# Shaping a minibinder for nitrogen regulatory protein P-II

The target is nitrogen regulatory protein P-II from Pseudomonadota.

Target sequence: MKEIKAFIRQHRIANVLQALRDLKAADISYHNITVSQVQRPLVSEDPAQQHYAMDLAEAVVSEYKLDLVCTDEVADELIGAITTAAHTGLPDAGWIFVSEVTTAIEIR

Starting binder sequence: SEPVYYKLTVHRFIDKKGETRYGLLILRSDDEKGQYNMDDFASLEGIAPDATSEELEKIAKEYLKKFAAEDPNIVVVKFELVEAN

The two are predicted to dock like this:
């Protein structure tokens, strides 16, 4: 099984959630979807600008952390759908992390 | 009874058919200043493409009352309309 974690900009989260709903309606299964609101400071990757940003008081970026699990067979399709729906055309659009799940047990 | 805190975000976006859609993201926390997690993402139907933020807030709060009808003490800490693009 795979775990998919994605960090998605606020203005793209609805498109991502809709894309996932559409896939589920087409029998592409995933489980344990969770979405958390997260905030991070705006930080330039340019070292000189990082110093100025700290001096100017930081703003925060509102983002979402999405997490789900799925079988290996559907992972590539889910990854593709998330990547496409989350795309902004700009740098720092987000990240997707995929990890192996050795054992998954439903708690009853 | 202890309060349960909600943030409501309505997302206005264009679907694959080019039609305006509304998604309501309901975020919940047991701590007003703590971590907020998605409780529901609902499609809102029958809403004009040019609905105002005030109209959408009313609709979202009415949805929440039904969604969280079992909760005796809910607090809406924020409503936001988010344009996708």
């Amino acid at each position: 099984m795979k775990e998919i974690k994605a960090f998605i900009r606020q203005h793209r989260i609805a498109n991502v959630l809709q894309a996932l709903r559409d896939l589920k309606a087409a029998d592409i299964s995933y489980h344990n979807i969770t979405v958390s609101q997260v905030q991070r400071p705006l930080v330039s990757e340019d070292p000189a600008q990082q110093h100025y940003a700290m001096d100017l008081a930081e703003a925060v970026v509102s983002e979402y952390k999405l997490d789900l699990v799925c079988t290996d067979e559907v992972a590539d399709e889910l990854i593709g759908a998330i990547t496409t729906a989350a795309h902004t055309g700009l740098p720092d659009a987000g990240w997707i992390f995929v990890s192996e799940v050795t054992t998954a047990i439903e708690i009853r | 009874s202890e309060p349960v805190y909600y943030k409501l975000t309505v997302h206005r976006f264009i679907d694959k058919k080019g039609e305006t859609r509304y998604g309501l993201l309901i975020l919940r926390s047991d701590d007003e200043k703590g971590q907020y997690n998605m409780d529901d993402f609902a499609s809102l139907e029958g809403i004009a493409p040019d609905a105002t933020s005030e109209e959408l807030e009313k609709i979202a709060k009415e949805y929440l009352k039904k969604f969280a009808a079992e909760d005796p003490n809910i607090v809406v800490v924020k409503f936001e309309l988010v344009e996708a693009n």

Every structure and every effect on binding described here comes from computation, not experiment.

## The binder's strands and their neighbours

Round 1. Binder F13, on the first strand, lies against the target's helical residues A14, N15 and Q18. Could F13→R give the binder a tighter hold?

Prediction: Yes, a tighter hold is expected, and R13 enters the baseline, the best design so far. Arginine touches target Q18 and hydrogen-bonds to it, while the backbone of binder A84 gains a bond to target N15. A long hydrogen-bond donor probably suits this polar patch better than an aromatic ring.

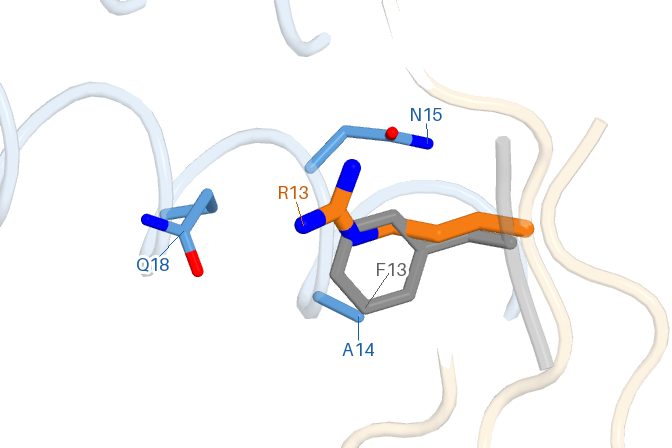
F13→R, with the old side chain in gray, the new one in orange, and target A14, N15 and Q18 in blue. Dashes in these pictures mark polar contacts in a single prediction; a bond that most other predictions lack is treated as absent in the text.

Round 2. Binder L25, on the second strand, rests against target Y64. Is L25→M worth making?

Prediction: Not for binding, as no change is expected. Methionine reaches target I13 as well as Y64, but seems only to match leucine as a hydrophobic partner. L25 stays.

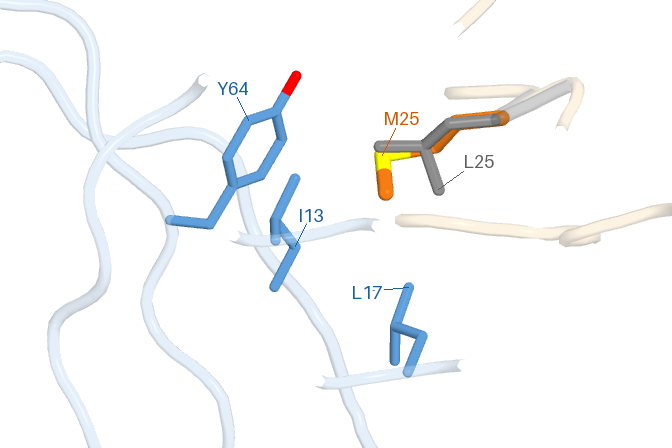
L25→M beside target I13, L17 and Y64.

Round 3. Binder N37, on the third strand, hydrogen-bonds to target S36. How does N37→Y change affinity?

Prediction: It probably leaves affinity unchanged, so N37 remains. Tyrosine leans on target S36 without the hydrogen bond, suggesting that this bond is replaceable.

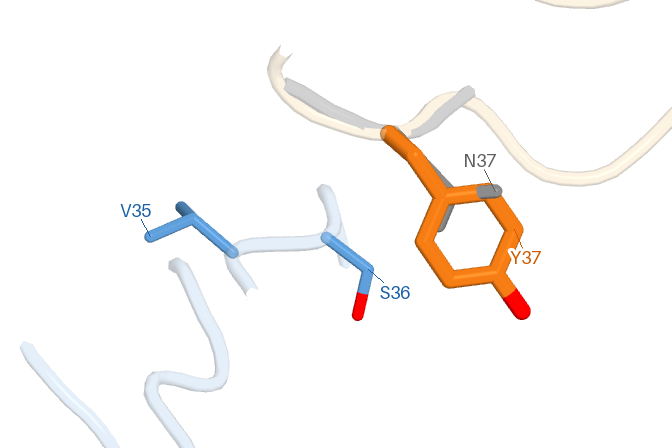
N37→Y near target V35 and S36.

Round 4. Binder Y22, on the second strand, makes no lasting contact with the target. Could Y22→F tighten the hold?

Prediction: Yes, the modelled hold is tighter, and F22 joins the baseline. Phenylalanine makes no lasting contact either, so the contacts do not explain the gain. Removing the hydroxyl may act through the binder's own fold.

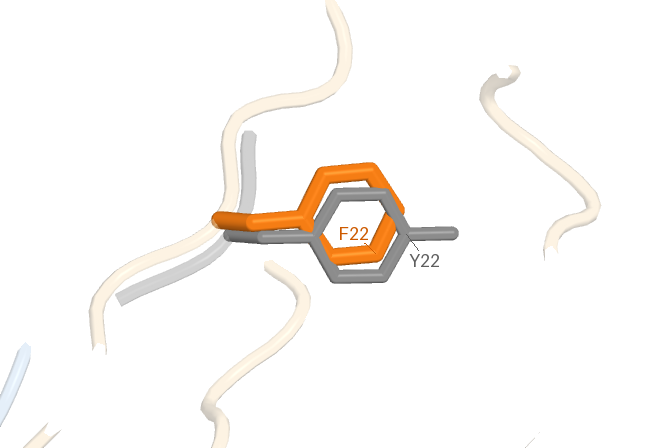
Y22→F, with no target residue near enough to draw.

Round 5. Binder G23, next along the strand, also lacks a consistent partner on the target. Would G23→N be worthwhile?

Prediction: Probably, yes. A gain in binding is predicted, and N23 is carried forward. Asparagine only grazes target A14, Q18 and R21. It may fill a little space beside the helix, or make the strand less flexible than glycine does.

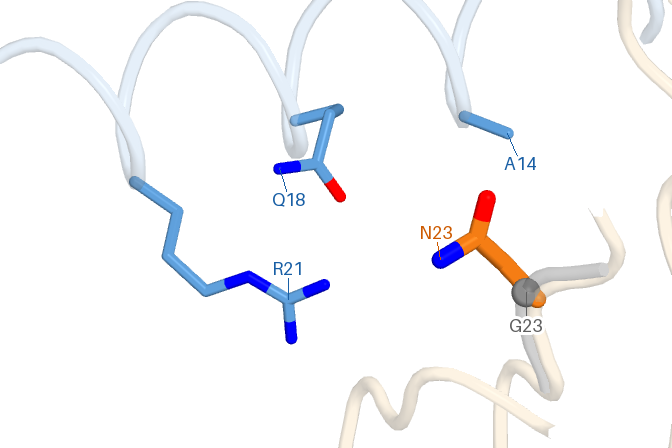
G23→N with target A14, Q18 and R21.

## The helix-facing ring and the binder's tail

Round 6. Binder F41, on the third strand, nestles against target A14, L17 and R21, and its backbone hydrogen-bonds to R21. What does F41→W do to affinity?

Prediction: It probably lowers it, so F41 stays. Tryptophan keeps the backbone bond and still meets target A14 and L17, but no longer lies against R21. The larger double ring may fit this stretch of helix less well.

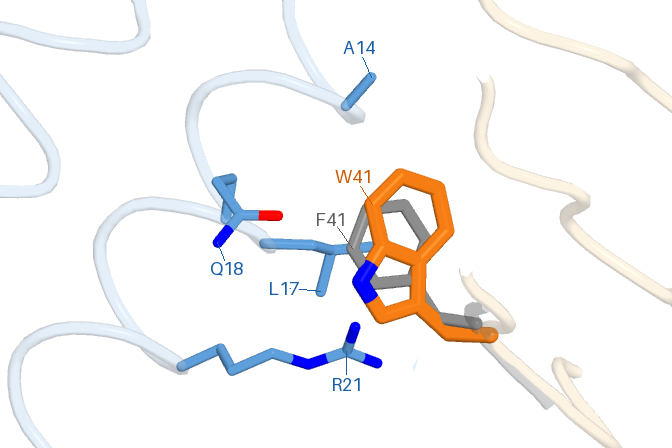
F41→W beside target A14, L17, Q18 and R21.

Round 7. Binder A84, in the C-terminal tail, hydrogen-bonds through its backbone to target N15. Could A84→L strengthen the binder's grip?

Prediction: No, a looser grip is computed, and A84 is retained. Leucine settles against target H11, and the bond to N15 disappears. Accommodating a bulky hydrophobic group may pull the tail into a less favorable position.

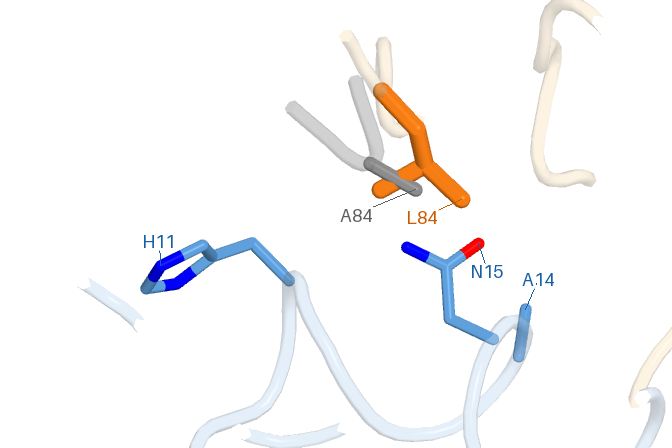
A84→L near target H11, A14 and N15.

Round 8. Binder N85 ends the chain, and its backbone hydrogen-bonds to target R12. Is there anything to gain from N85→K?

Prediction: No change in binding is expected, so N85 stays. Lysine merely brushes target H11 and R12. The bond to R12 goes, as does the one from binder A84 to target N15, which suggests that neither is essential.

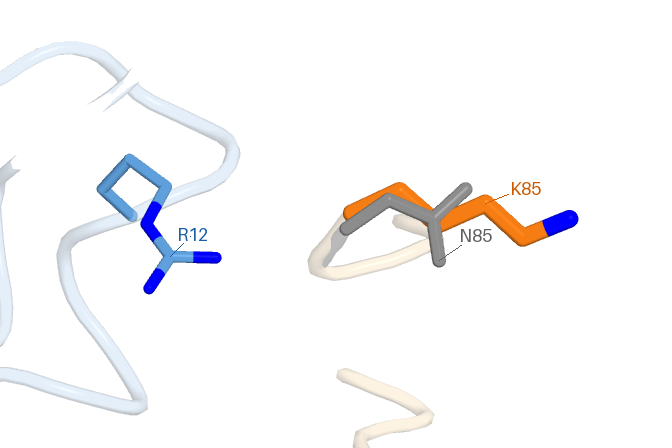
N85→K next to target R12.

Round 9. Binder F41 has its ring against target A14, L17 and R21. How does adding a hydroxyl, through F41→Y, affect affinity?

Prediction: It probably lowers it, and the baseline keeps F41. Tyrosine preserves those contacts and the backbone bond to target R21, and adds a hydrogen bond to the backbone of target A14. The contacts alone do not explain the loss. As with tryptophan, a larger and more polar ring may be awkward to bury here.

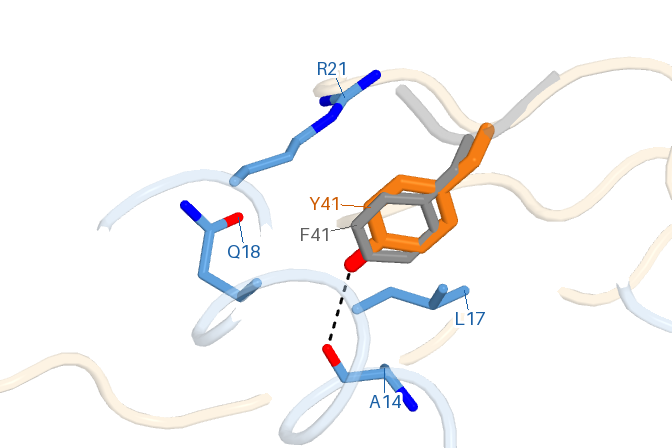
F41→Y with target A14, L17, Q18 and R21.

Round 10. Binder A84 links the tail's backbone to target N15. Could A84→S produce a firmer hold?

Prediction: No, the computed hold stays similar, and A84 remains. Serine hydrogen-bonds to the backbone of target H11, while its own backbone bonds to target R12 instead of N15. Since both serine and leucine give up the N15 bond, leucine's bulk is the likelier cause of its penalty.

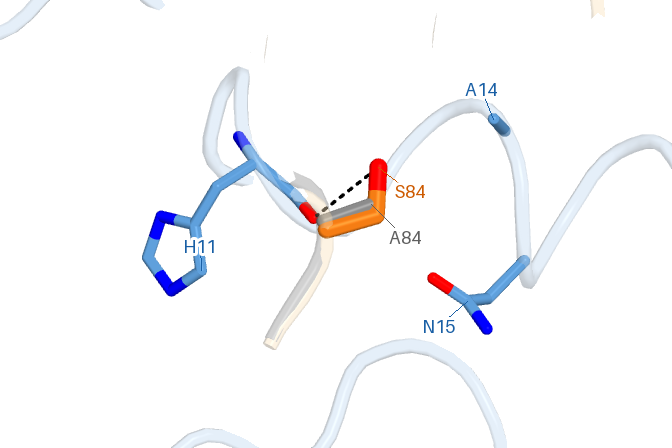
A84→S beside target H11, A14 and N15.

## Along the target's strands

Round 11. Binder N37 hydrogen-bonds to target S36, where the backbones of the two proteins pair. Is N37→T worth adopting?

Prediction: Not for binding, which is expected to stay level. Threonine touches target S36 without the bond, and binder Q35 now touches S36 too. Threonine generally suits strands, but the backbone pairing may need no help. N37 is kept.

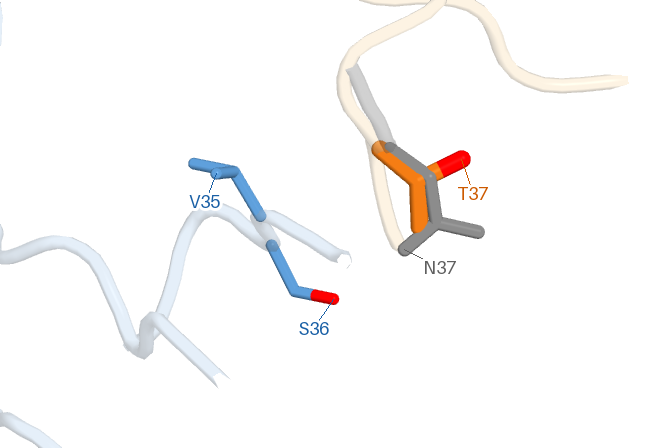
N37→T alongside target V35 and S36.

Round 12. Binder L25 makes a hydrophobic contact with target Y64. How does L25→F alter affinity?

Prediction: It probably lowers it, so L25 stays. Phenylalanine reaches target I13, L17 and V35 as well as Y64, but touching more residues need not mean fitting better. A rigid ring may crowd a space to which leucine and methionine can adapt.

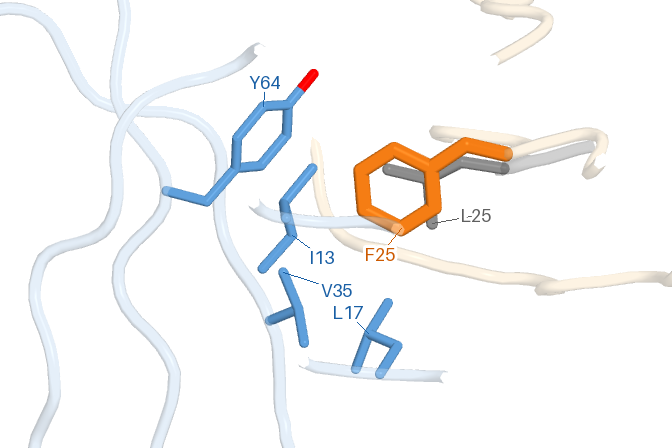
L25→F among target I13, L17, V35 and Y64.

## Around target Q10 and A14

Round 13. Binder H11, on the first strand, sits against target A14. Could H11→T make the binder hold on more tightly?

Prediction: No, a similar hold is predicted, and histidine stays. Threonine still meets target A14, while binder N23 gains contact with A14 and a hydrogen bond to target Q18. The backbone bonds from binder F41 to target R21 and from binder A84 to target N15 are lost, so gains and losses may cancel.

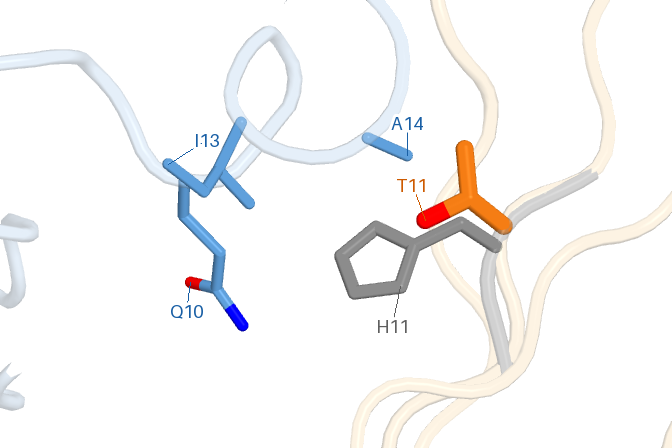
Binder H11→T near target Q10, I13 and A14.

Round 14. Binder E80, on the fifth strand, hydrogen-bonds to target Q10. Would E80→S pay off?

Prediction: Not in binding, where no change is expected. The shorter serine has no regular contact with the target, so the glutamate's bond probably contributes little, perhaps because water competes for it. The baseline retains E80.

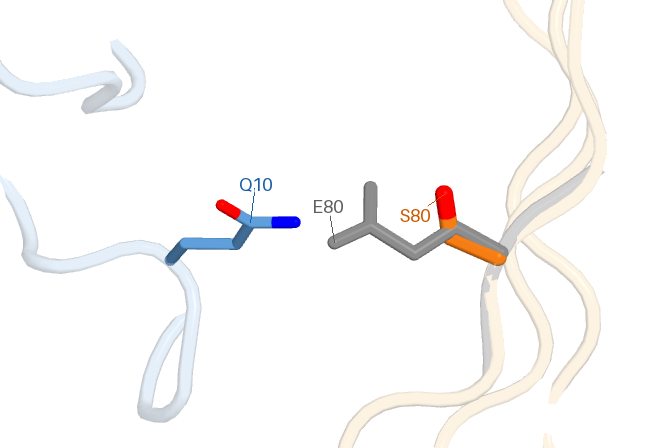
E80→S with target Q10.

Round 15. Binder H11 presents its ring to target A14. What happens to affinity with H11→E?

Prediction: It probably falls sharply, and the mutation is set aside. The binder cannot be placed reliably on the target, leaving no new contacts to interpret. A flexible side chain with a polar tip may suit the small, nonpolar A14 poorly, and burying a charge could add to the cost.

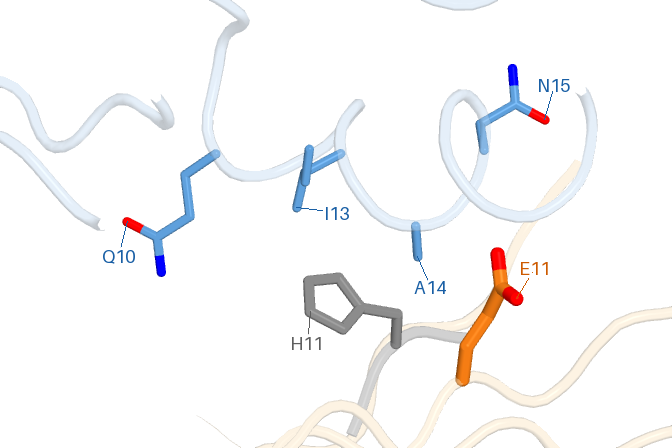
Binder H11→E with target Q10, I13, A14 and N15.

## The third strand and the surrounding sheet and loop

Round 16. Binder N37 offers a neutral amide to target S36. Could the negative charge of N37→D tighten the hold?

Prediction: No, the modelled hold is much the same, and N37 stays. Aspartate keeps the hydrogen bond to target S36. With tyrosine and threonine also tolerated, the neighbouring backbone bonds probably matter more than this side chain.

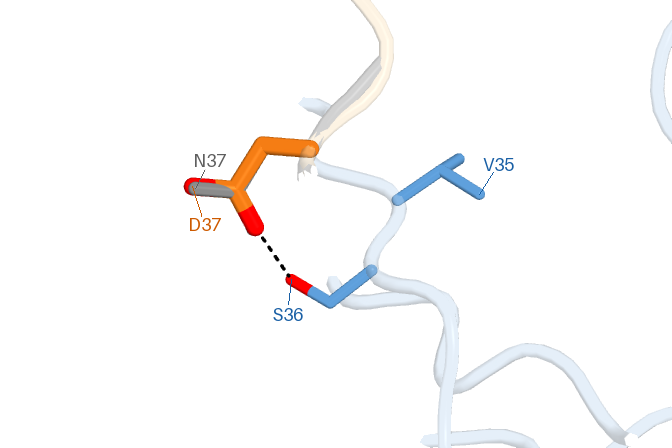
N37→D beside target V35 and S36.

Round 17. Binder F41 spans target A14, L17 and R21. Is the smaller, polar side chain of F41→N worth having?

Prediction: Probably not, as binding is predicted to fall steeply. Asparagine touches target L17 and hydrogen-bonds to R21, but loses the ring's close fit with A14 and R21. Binder S43 also loses its bond to target R21. New bonds form from binder H11 to the backbone of target Q10 and from binder N23 to target Q18, yet apparently cannot replace the hydrophobic cover. F41 remains.

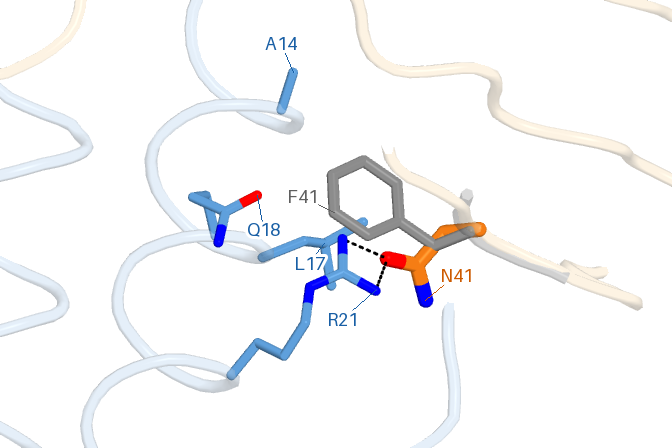
F41→N near target A14, L17, Q18 and R21.

Round 18. Binder H11 contacts target A14. How does the uncharged replacement H11→Q change affinity?

Prediction: It probably lowers it greatly, so histidine is kept. Glutamine still touches target A14 and bonds to target N15, and binder N23 bonds to target Q18 and R21. However, binder V82 comes away from target Q10 and H11, and binder A84 loses its bond to N15. Charge alone is thus unlikely to explain the glutamate result: both long, polar side chains may disturb how the binder seats itself.

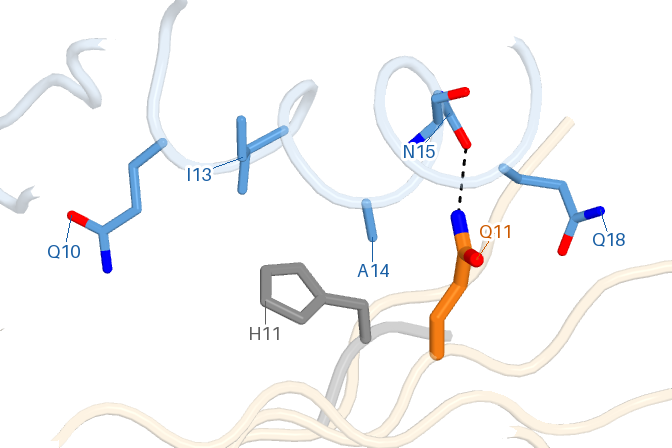
Binder H11→Q among target Q10, I13, A14, N15 and Q18.

Round 19. Binder Q35, in the loop before the third strand, hydrogen-bonds to the backbone of target Q37. Could Q35→V give a tighter hold?

Prediction: No, the expected hold is similar, and Q35 stays. Valine cannot make that side-chain bond and only skims target S36 and Q37, so the bond appears dispensable.

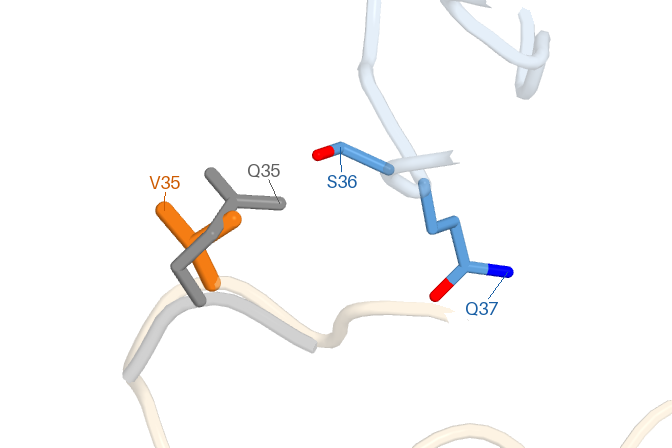
Q35→V next to target S36 and Q37.

## The whole interface

The best design carries F13→R, Y22→F and G23→N. It is predicted to bind far better than the starting design, and its interface is modelled with confidence.

Final binder sequence: SEPVYYKLTVHRRIDKKGETRFNLLILRSDDEKGQYNMDDFASLEGIAPDATSEELEKIAKEYLKKFAAEDPNIVVVKFELVEAN

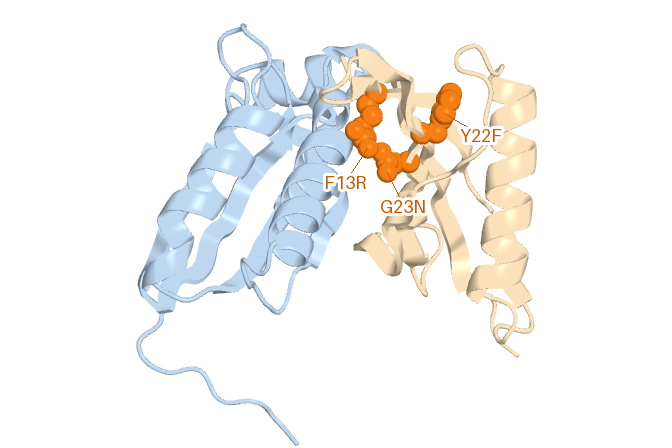
The final complex, with the target in pale blue, the binder in pale orange and the side chains that differ from the start as orange spheres.

Against the target's helical surface, the predictions favor phenylalanine at binder position 41, covering target A14, L17 and R21, and histidine or threonine at position 11. They also favor arginine at 13 to meet target Q18, asparagine over glycine at 23, and phenylalanine at 22, although that residue has no lasting target contact.

Along the target's strands, the favored design pairs the backbones of binder Y36 and M38 with target Q37 and V35, and binder position 25 takes leucine or methionine against target Y64. Binder K7, L27, S43 and V82 also make contacts, but their preferences are untested. Binder positions 35, 37, 80 and 85 tolerate the replacements tried, while 84 does best with a small residue, alanine or serine.

The predictions argue against tryptophan, tyrosine and especially asparagine at binder position 41, against phenylalanine at 25 and leucine at 84, and strongly against glutamate or glutamine at 11. At these sites, a side chain's size and shape appear to count for more than extra contacts.